Side-chain edits in a minibinder against a cupin type-2 domain-containing protein

The starting design was a 92-residue minibinder that sat with its third helix against a cupin type-2 domain-containing protein, with its second helix and terminal loops alongside. All structures and binding effects here were predicted by a model, and none is an experimental result.

Target sequence: MPVVRSSEGVTHEIHGARFVSYASPRVGSRELCAWRGEIPAGTKAPAHTVDREEVFHLLTGELLITLDGRTERVTAGDTVIIGSGATLAVENPTDRTATSWVTTSVGLTAELADGTRITPPWAN

Starting design: QRLNLTAEERRELRALAERLLASDYEEQRRLFRAQLERYQEAGETPGDGYTLLMYAYAYFLEYKGDPEKRRRFLRLFLESVETGEDDFHRFQ

The two are predicted to dock like this:
């Protein structure tokens, strides 16, 4: 039975944010990937469009999440379902880091405002 | 957190940032996209260089209508490459 221990996650640190992938092809999953995300105080992330459904669960803190132009306040314990093709922007307007658990399909890509496609490393 | 860039990555990204600062918007877009393509063609490298570049381009696109802010952001990008410190999320 494959168990990914808490020490075995693949860490991606950039822009003060930290993403730790605990499920991906690199650690043995085939259909789903999952990561823990740390979203620093004051973050206002650029909008992007995802090509796979994401389930975003907030573990600690508070965020403003804009999904297809509609902004909602998300607090610890809340879950956001981001449909395939949705445009997402995340802001942490607080003075504390927010932490999340995110699950999506292996092979997720994101599309930037000009149509440029990128592959976030924590999702592959 | 400090960026973990190889010496080759640092040289390439510094050269990119310097060219961006000397270019107009359309050339800036072309240069960014070309560098992203080079990373993607090198076979799914999940390093800090690619991550820095994809975030930099994502922020850059937000500033399309504000040339002064775009220039200030590109200077921050160059500084991030040179120092290994990165605070894009706090850029105003």

Target residues are labelled as such below, and all others are the binder's. In helix 3, Thr51, Leu52 and Tyr55 lay against target Ile14, Met54 and Tyr55 met target Trp122, and Tyr57, Ala58 and Leu61 gathered around target Leu112. Arg29 and Arg33 of helix 2 formed salt bridges with target Asp114, and the C-terminal loop met target His15. Each step edited the parent sequence, the best design up to that point, and was compared with it.

Step 1. L36E with D86Q came out far behind in the prediction, and the model could not place the binder reliably. Asp86, in the C-terminal loop, had hydrogen-bonded to target His15, while Leu36 in helix 2 had only grazed target Thr116. The longer, neutral glutamine may have spoiled those bonds, but the new charge at position 36 could also have been responsible.

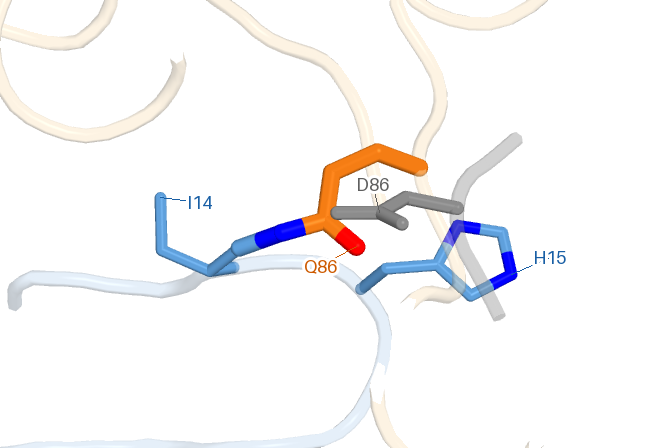
D86Q near target Ile14 and His15, with the old side chain gray, the new one orange and target residues blue. Here and below, any dashes link polar atoms that lie close in one sampled model; the text follows the consensus of the predictions, so the two can differ.

Step 2. L3F and E62P together were predicted to weaken binding. Phe3, in the N-terminal loop, touched target Ile14 as leucine had, but Pro62 lost the contact Glu62 had made with target Pro46. Proline lacks a backbone amide hydrogen and may have disturbed helix 3.

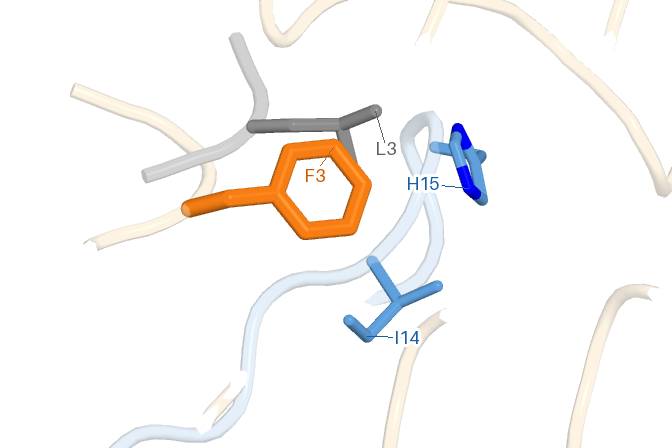
L3F with target Ile14 and His15.

Step 3. With T45I and Y55F, predicted affinity was higher, and both edits entered the parent sequence. Loop position 45 made no lasting contact with either side chain. Phe55 kept the tyrosine's contacts with target Ile14, His15 and Trp122 and added target Phe19. A ring without a hydroxyl plausibly suited this largely nonpolar site, although neither edit was tested alone.

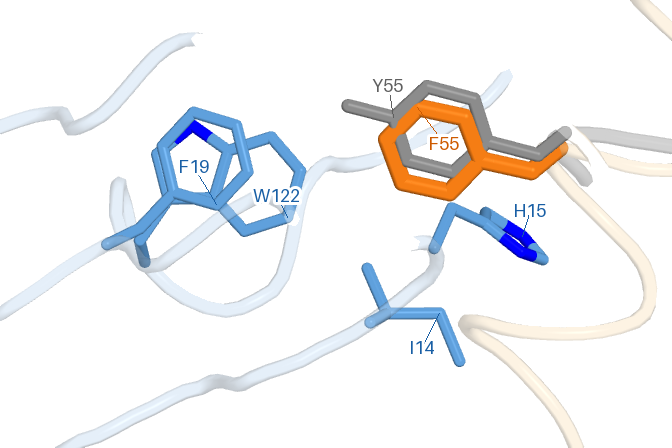
Y55F among target Ile14, His15, Phe19 and Trp122.

Step 4. F55Y with H89G left predicted binding about level, and the parent sequence stayed. Tyr55 lost touch with target His15 and Phe19. In the C-terminal loop, Gly89 traded the histidine's contacts around target His15 for a backbone hydrogen bond with target Lys44. Either the edits offset each other or the hydroxyl at position 55 mattered little.

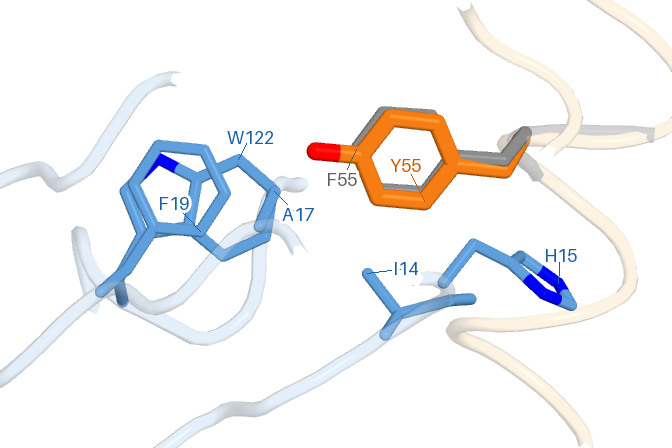
F55Y among target Ile14, His15, Phe19 and Trp122.

Step 5. The design carrying Y57D and F88Q was much less likely to bind, by the model, which found no dependable placement for it. Tyr57 had rested against target Leu112 and Thr116 and hydrogen-bonded to target Asp114, so an aspartate there would remove a ring and bring like charges together. The accompanying loss of the Phe88 ring beside target His15 may have contributed.

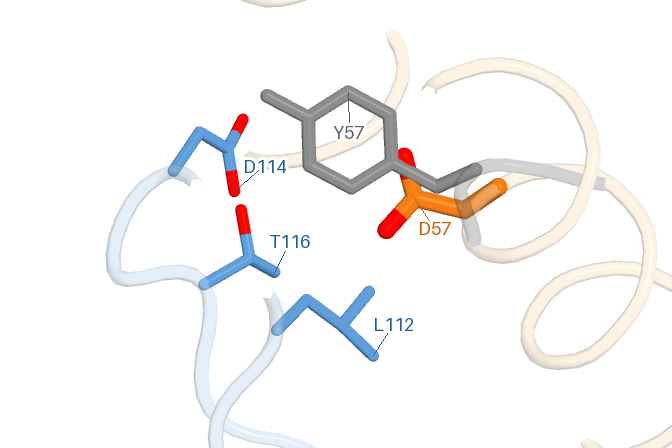
Y57D with target Leu112, Asp114 and Thr116.

Step 6. L61F with F88Y was expected to give a much weaker binder. Tyr88 still lay against target His15, but Phe61 met target Ala113 and Asp114 and no longer reached target Leu112. This suggested that a flat ring fitted poorly where leucine had nestled against another leucine.

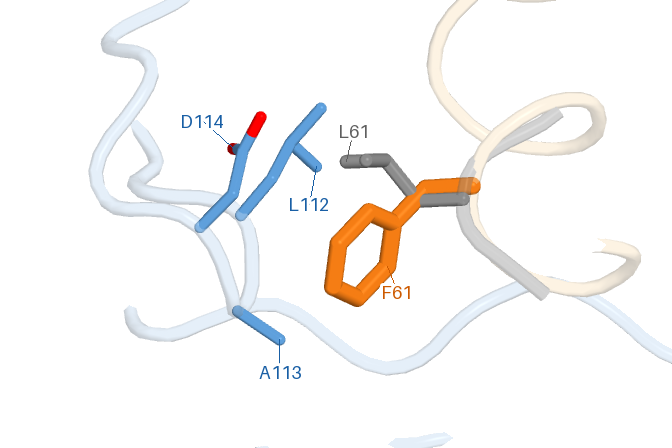
L61F with target Leu112, Ala113 and Asp114.

Step 7. T51M with F88L made little difference to predicted affinity and was not kept. Threonine had touched only target Ile14, whereas the longer Met51 also reached target His12, Pro121 and Trp122. Leu88, however, scarcely brushed target His15, and Leu3 left target Ile14, so gains and losses may have cancelled.

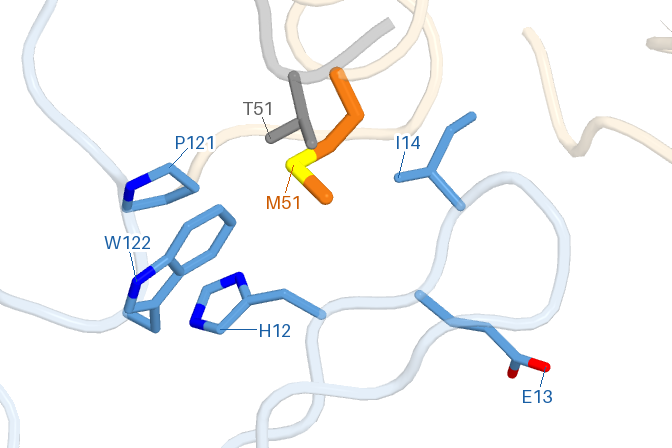
T51M among target His12, Ile14, Pro121 and Trp122.

Step 8. R29H and F55W came out behind in the prediction. His29 replaced the salt bridge to target Asp114 with a hydrogen bond, and Trp55 touched the same target residues as phenylalanine. The larger ring may have been crowded, but the contacts did not reveal which edit was costly.

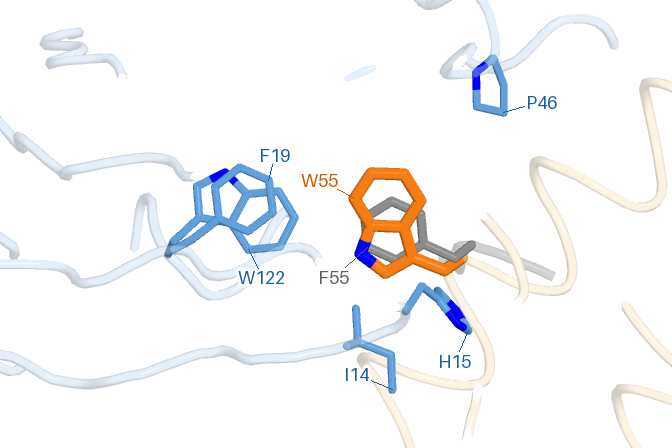
F55W among target Ile14, His15, Phe19 and Trp122.

Step 9. L61Y alone lowered predicted affinity sharply. Like phenylalanine, tyrosine lay against target Ala113 and Asp114 and lost target Leu112. With no second edit involved, this supported the inference that an aromatic ring was the wrong shape for position 61.

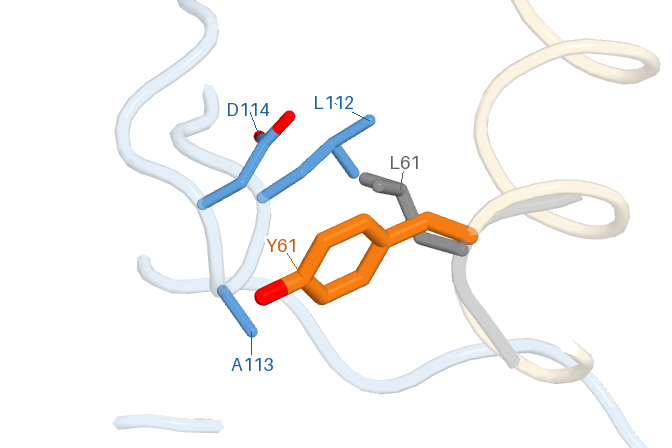
L61Y with target Leu112, Ala113 and Asp114.

Step 10. Y50L was predicted to bind about as well as the parent sequence, which was retained. Tyr50 in helix 3 had hydrogen-bonded to the backbone of target Thr119, while leucine made no persistent contact. Gln40 picked up a hydrogen bond to that backbone and, with Leu36, met target Ile118, perhaps making up the loss.

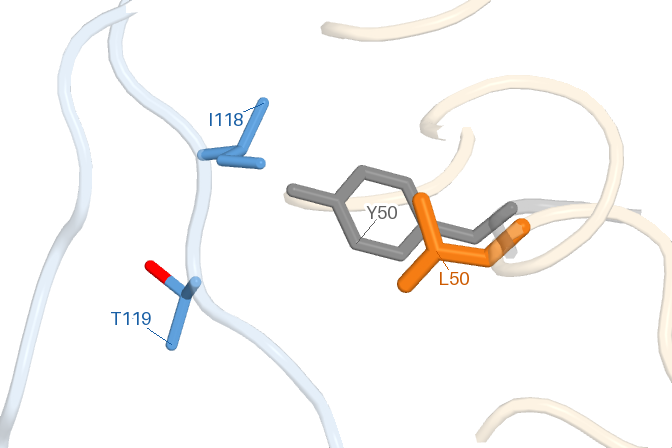
Y50L with target Ile118 and Thr119.

Step 11. Combining F55E and E62P made the design less likely to bind, by the model. Glu55 hydrogen-bonded to target His15 but gave up target Phe19 and Trp122, and Pro62 again lost target Pro46. Both a charge in a nonpolar site and a proline in a helix were plausible causes.

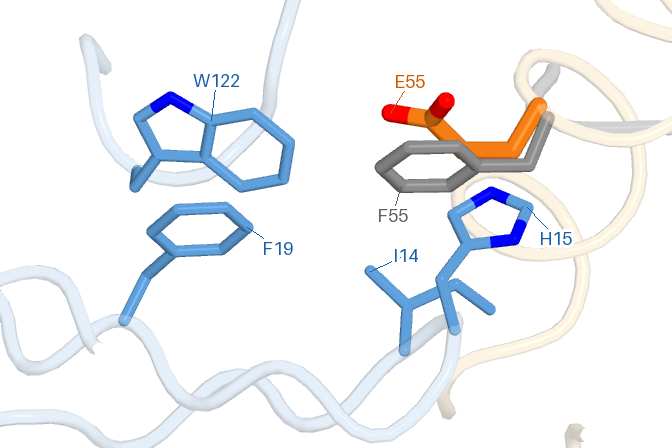
F55E among target Ile14, His15, Phe19 and Trp122.

Step 12. R33K with L61M was predicted to weaken binding greatly. Lys33 settled against target Thr116, which Arg33 had only skimmed in the parent sequence. Met61 kept target Asp114 but lost target Leu112, hinting that hydrophobicity alone was insufficient there, though the lysine's share was unknown.

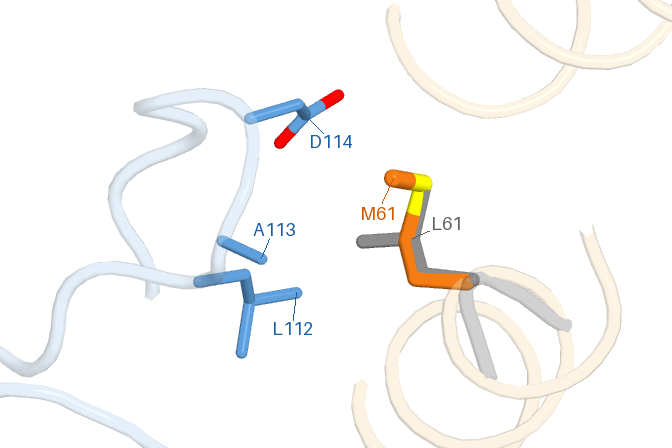
L61M with target Leu112, Ala113 and Asp114.

Step 13. R29Q with T51M came out ahead in the prediction and became the parent sequence. Gln29 held target Asp114 by a hydrogen bond, so the salt bridge was evidently dispensable. Met51 extended from target Ile14 to target His12, Glu13 and Pro121. Its wider coverage may have paid off now that Phe88 was intact, but the glutamine could also have helped.

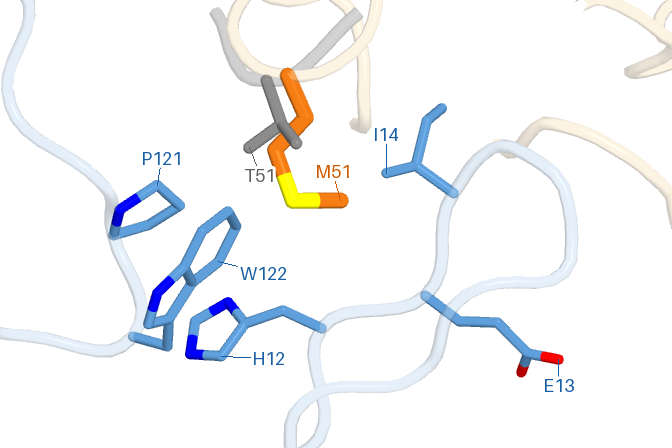
T51M among target His12, Glu13, Ile14 and Pro121.

Step 14. L52K had no clear effect on predicted binding and was set aside. Leucine and lysine alike only skirted target Ile14 and His15, suggesting that this helix 3 position was exposed enough to accept a charge.

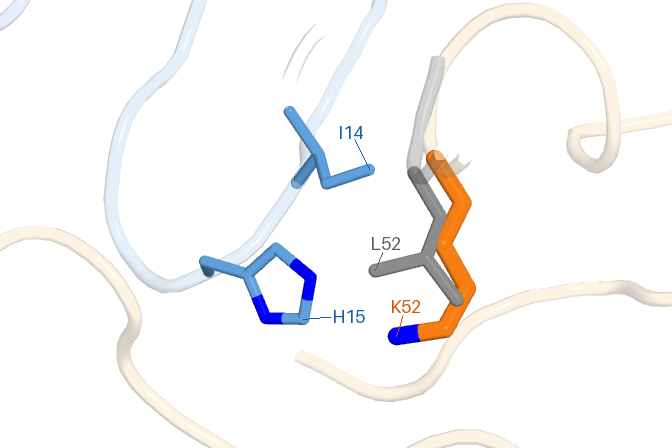
L52K with target Ile14 and His15.

Step 15. After E37Q, predicted affinity was essentially unchanged, and the parent sequence stood. Neither side chain at this helix 2 position engaged the target, which probably explained why the charge mattered so little.

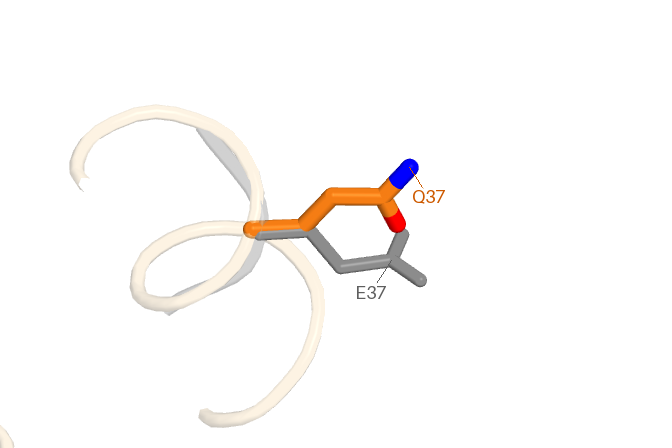
E37Q, with no target residue near enough to be drawn.

Step 16. L61V was expected to produce a weaker binder. Valine kept target Ala113 and Asp114 but lost target Leu112, as every other replacement here had. A side chain smaller than leucine thus also seemed to miss the fit.

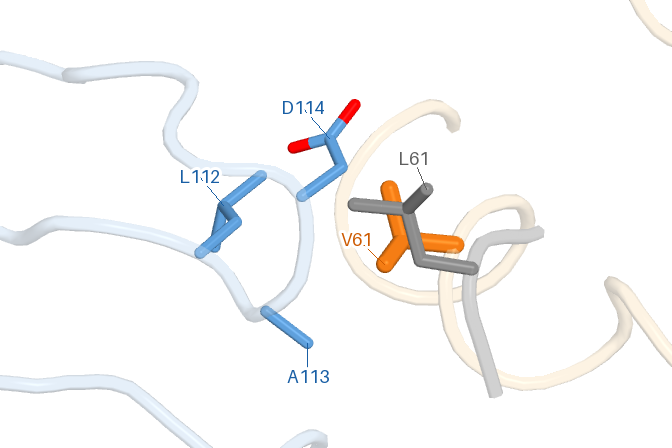
L61V with target Leu112, Ala113 and Asp114.

Step 17. Q1S came out roughly even in the prediction and was not adopted. Gln1 had made only glancing contacts, while serine touched target His15 and hydrogen-bonded to the backbone of target Gly16. Such contacts may have been worth little at a mobile chain end.

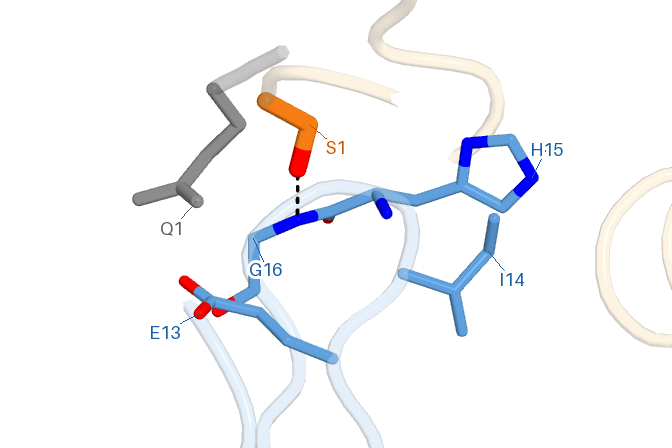
Q1S with target Glu13, Ile14, His15 and Gly16.

Step 18. P46H was predicted to strengthen binding and was kept. The binder's loop residue Pro46 had made no sustained contact, whereas histidine hydrogen-bonded to target Arg26 and lay against it and target Pro121. Neighboring Ile45 also reached target Thr119. A ring able both to pack and to hydrogen-bond apparently brought this loop into the interface.

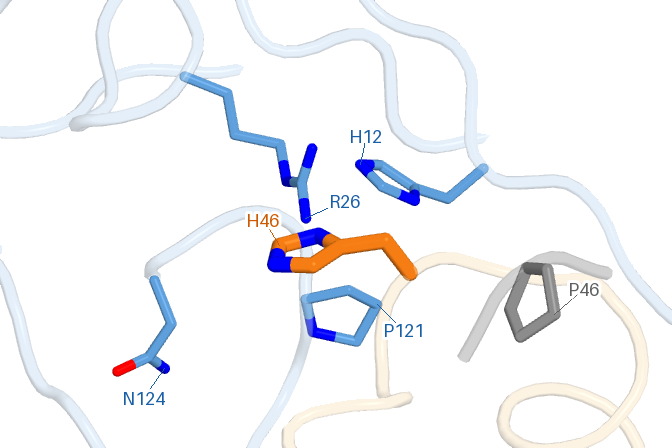
P46H with target His12, Arg26, Pro121 and Asn124, the old binder overlaid on the new pose.

The best design overall carried R29Q, T45I, P46H, T51M and Y55F. It came out far ahead of the starting design in the prediction, and its interface was modelled with confidence.

Final design: QRLNLTAEERRELRALAERLLASDYEEQQRLFRAQLERYQEAGEIHGDGYMLLMFAYAYFLEYKGDPEKRRRFLRLFLESVETGEDDFHRFQ

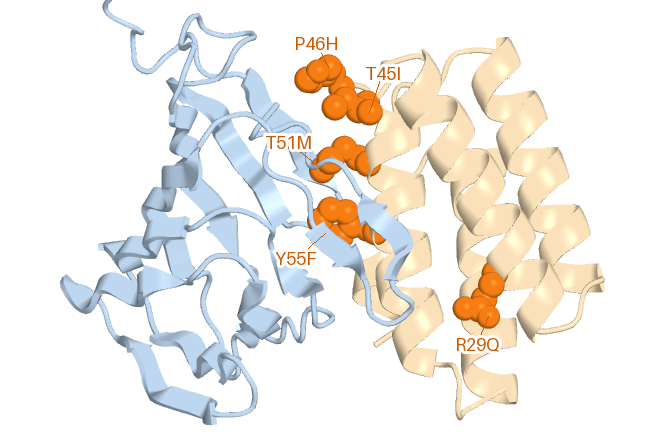
The final complex, with the target pale blue, the binder pale orange and side chains that differ from the start shown as orange spheres.

Overall, the predictions favored a largely hydrophobic face on helix 3, bordered by hydrogen bonds. The clearest preference was for leucine at position 61, against target Leu112, with Tyr57 beside it bonding to target Asp114. The best design covered target Ile14 and Trp122 with a long, flexible Met51 and an aromatic Phe55, although both arrived in paired edits and tyrosine at 55 was not clearly worse. Around this core, the predictions favored histidine at 46 for target Arg26 and accepted neutral glutamine at 29 for target Asp114, while Asp86 and Phe88 remained at target His15. Positions 1, 37, 50 and 52 tolerated the changes tried. The predictions argued most directly against aromatic or smaller side chains at 61 and, with the uncertainty of paired edits, against methionine at 61, acids at 55 or 57, tryptophan at 55, proline at 62 and glutamine at 86.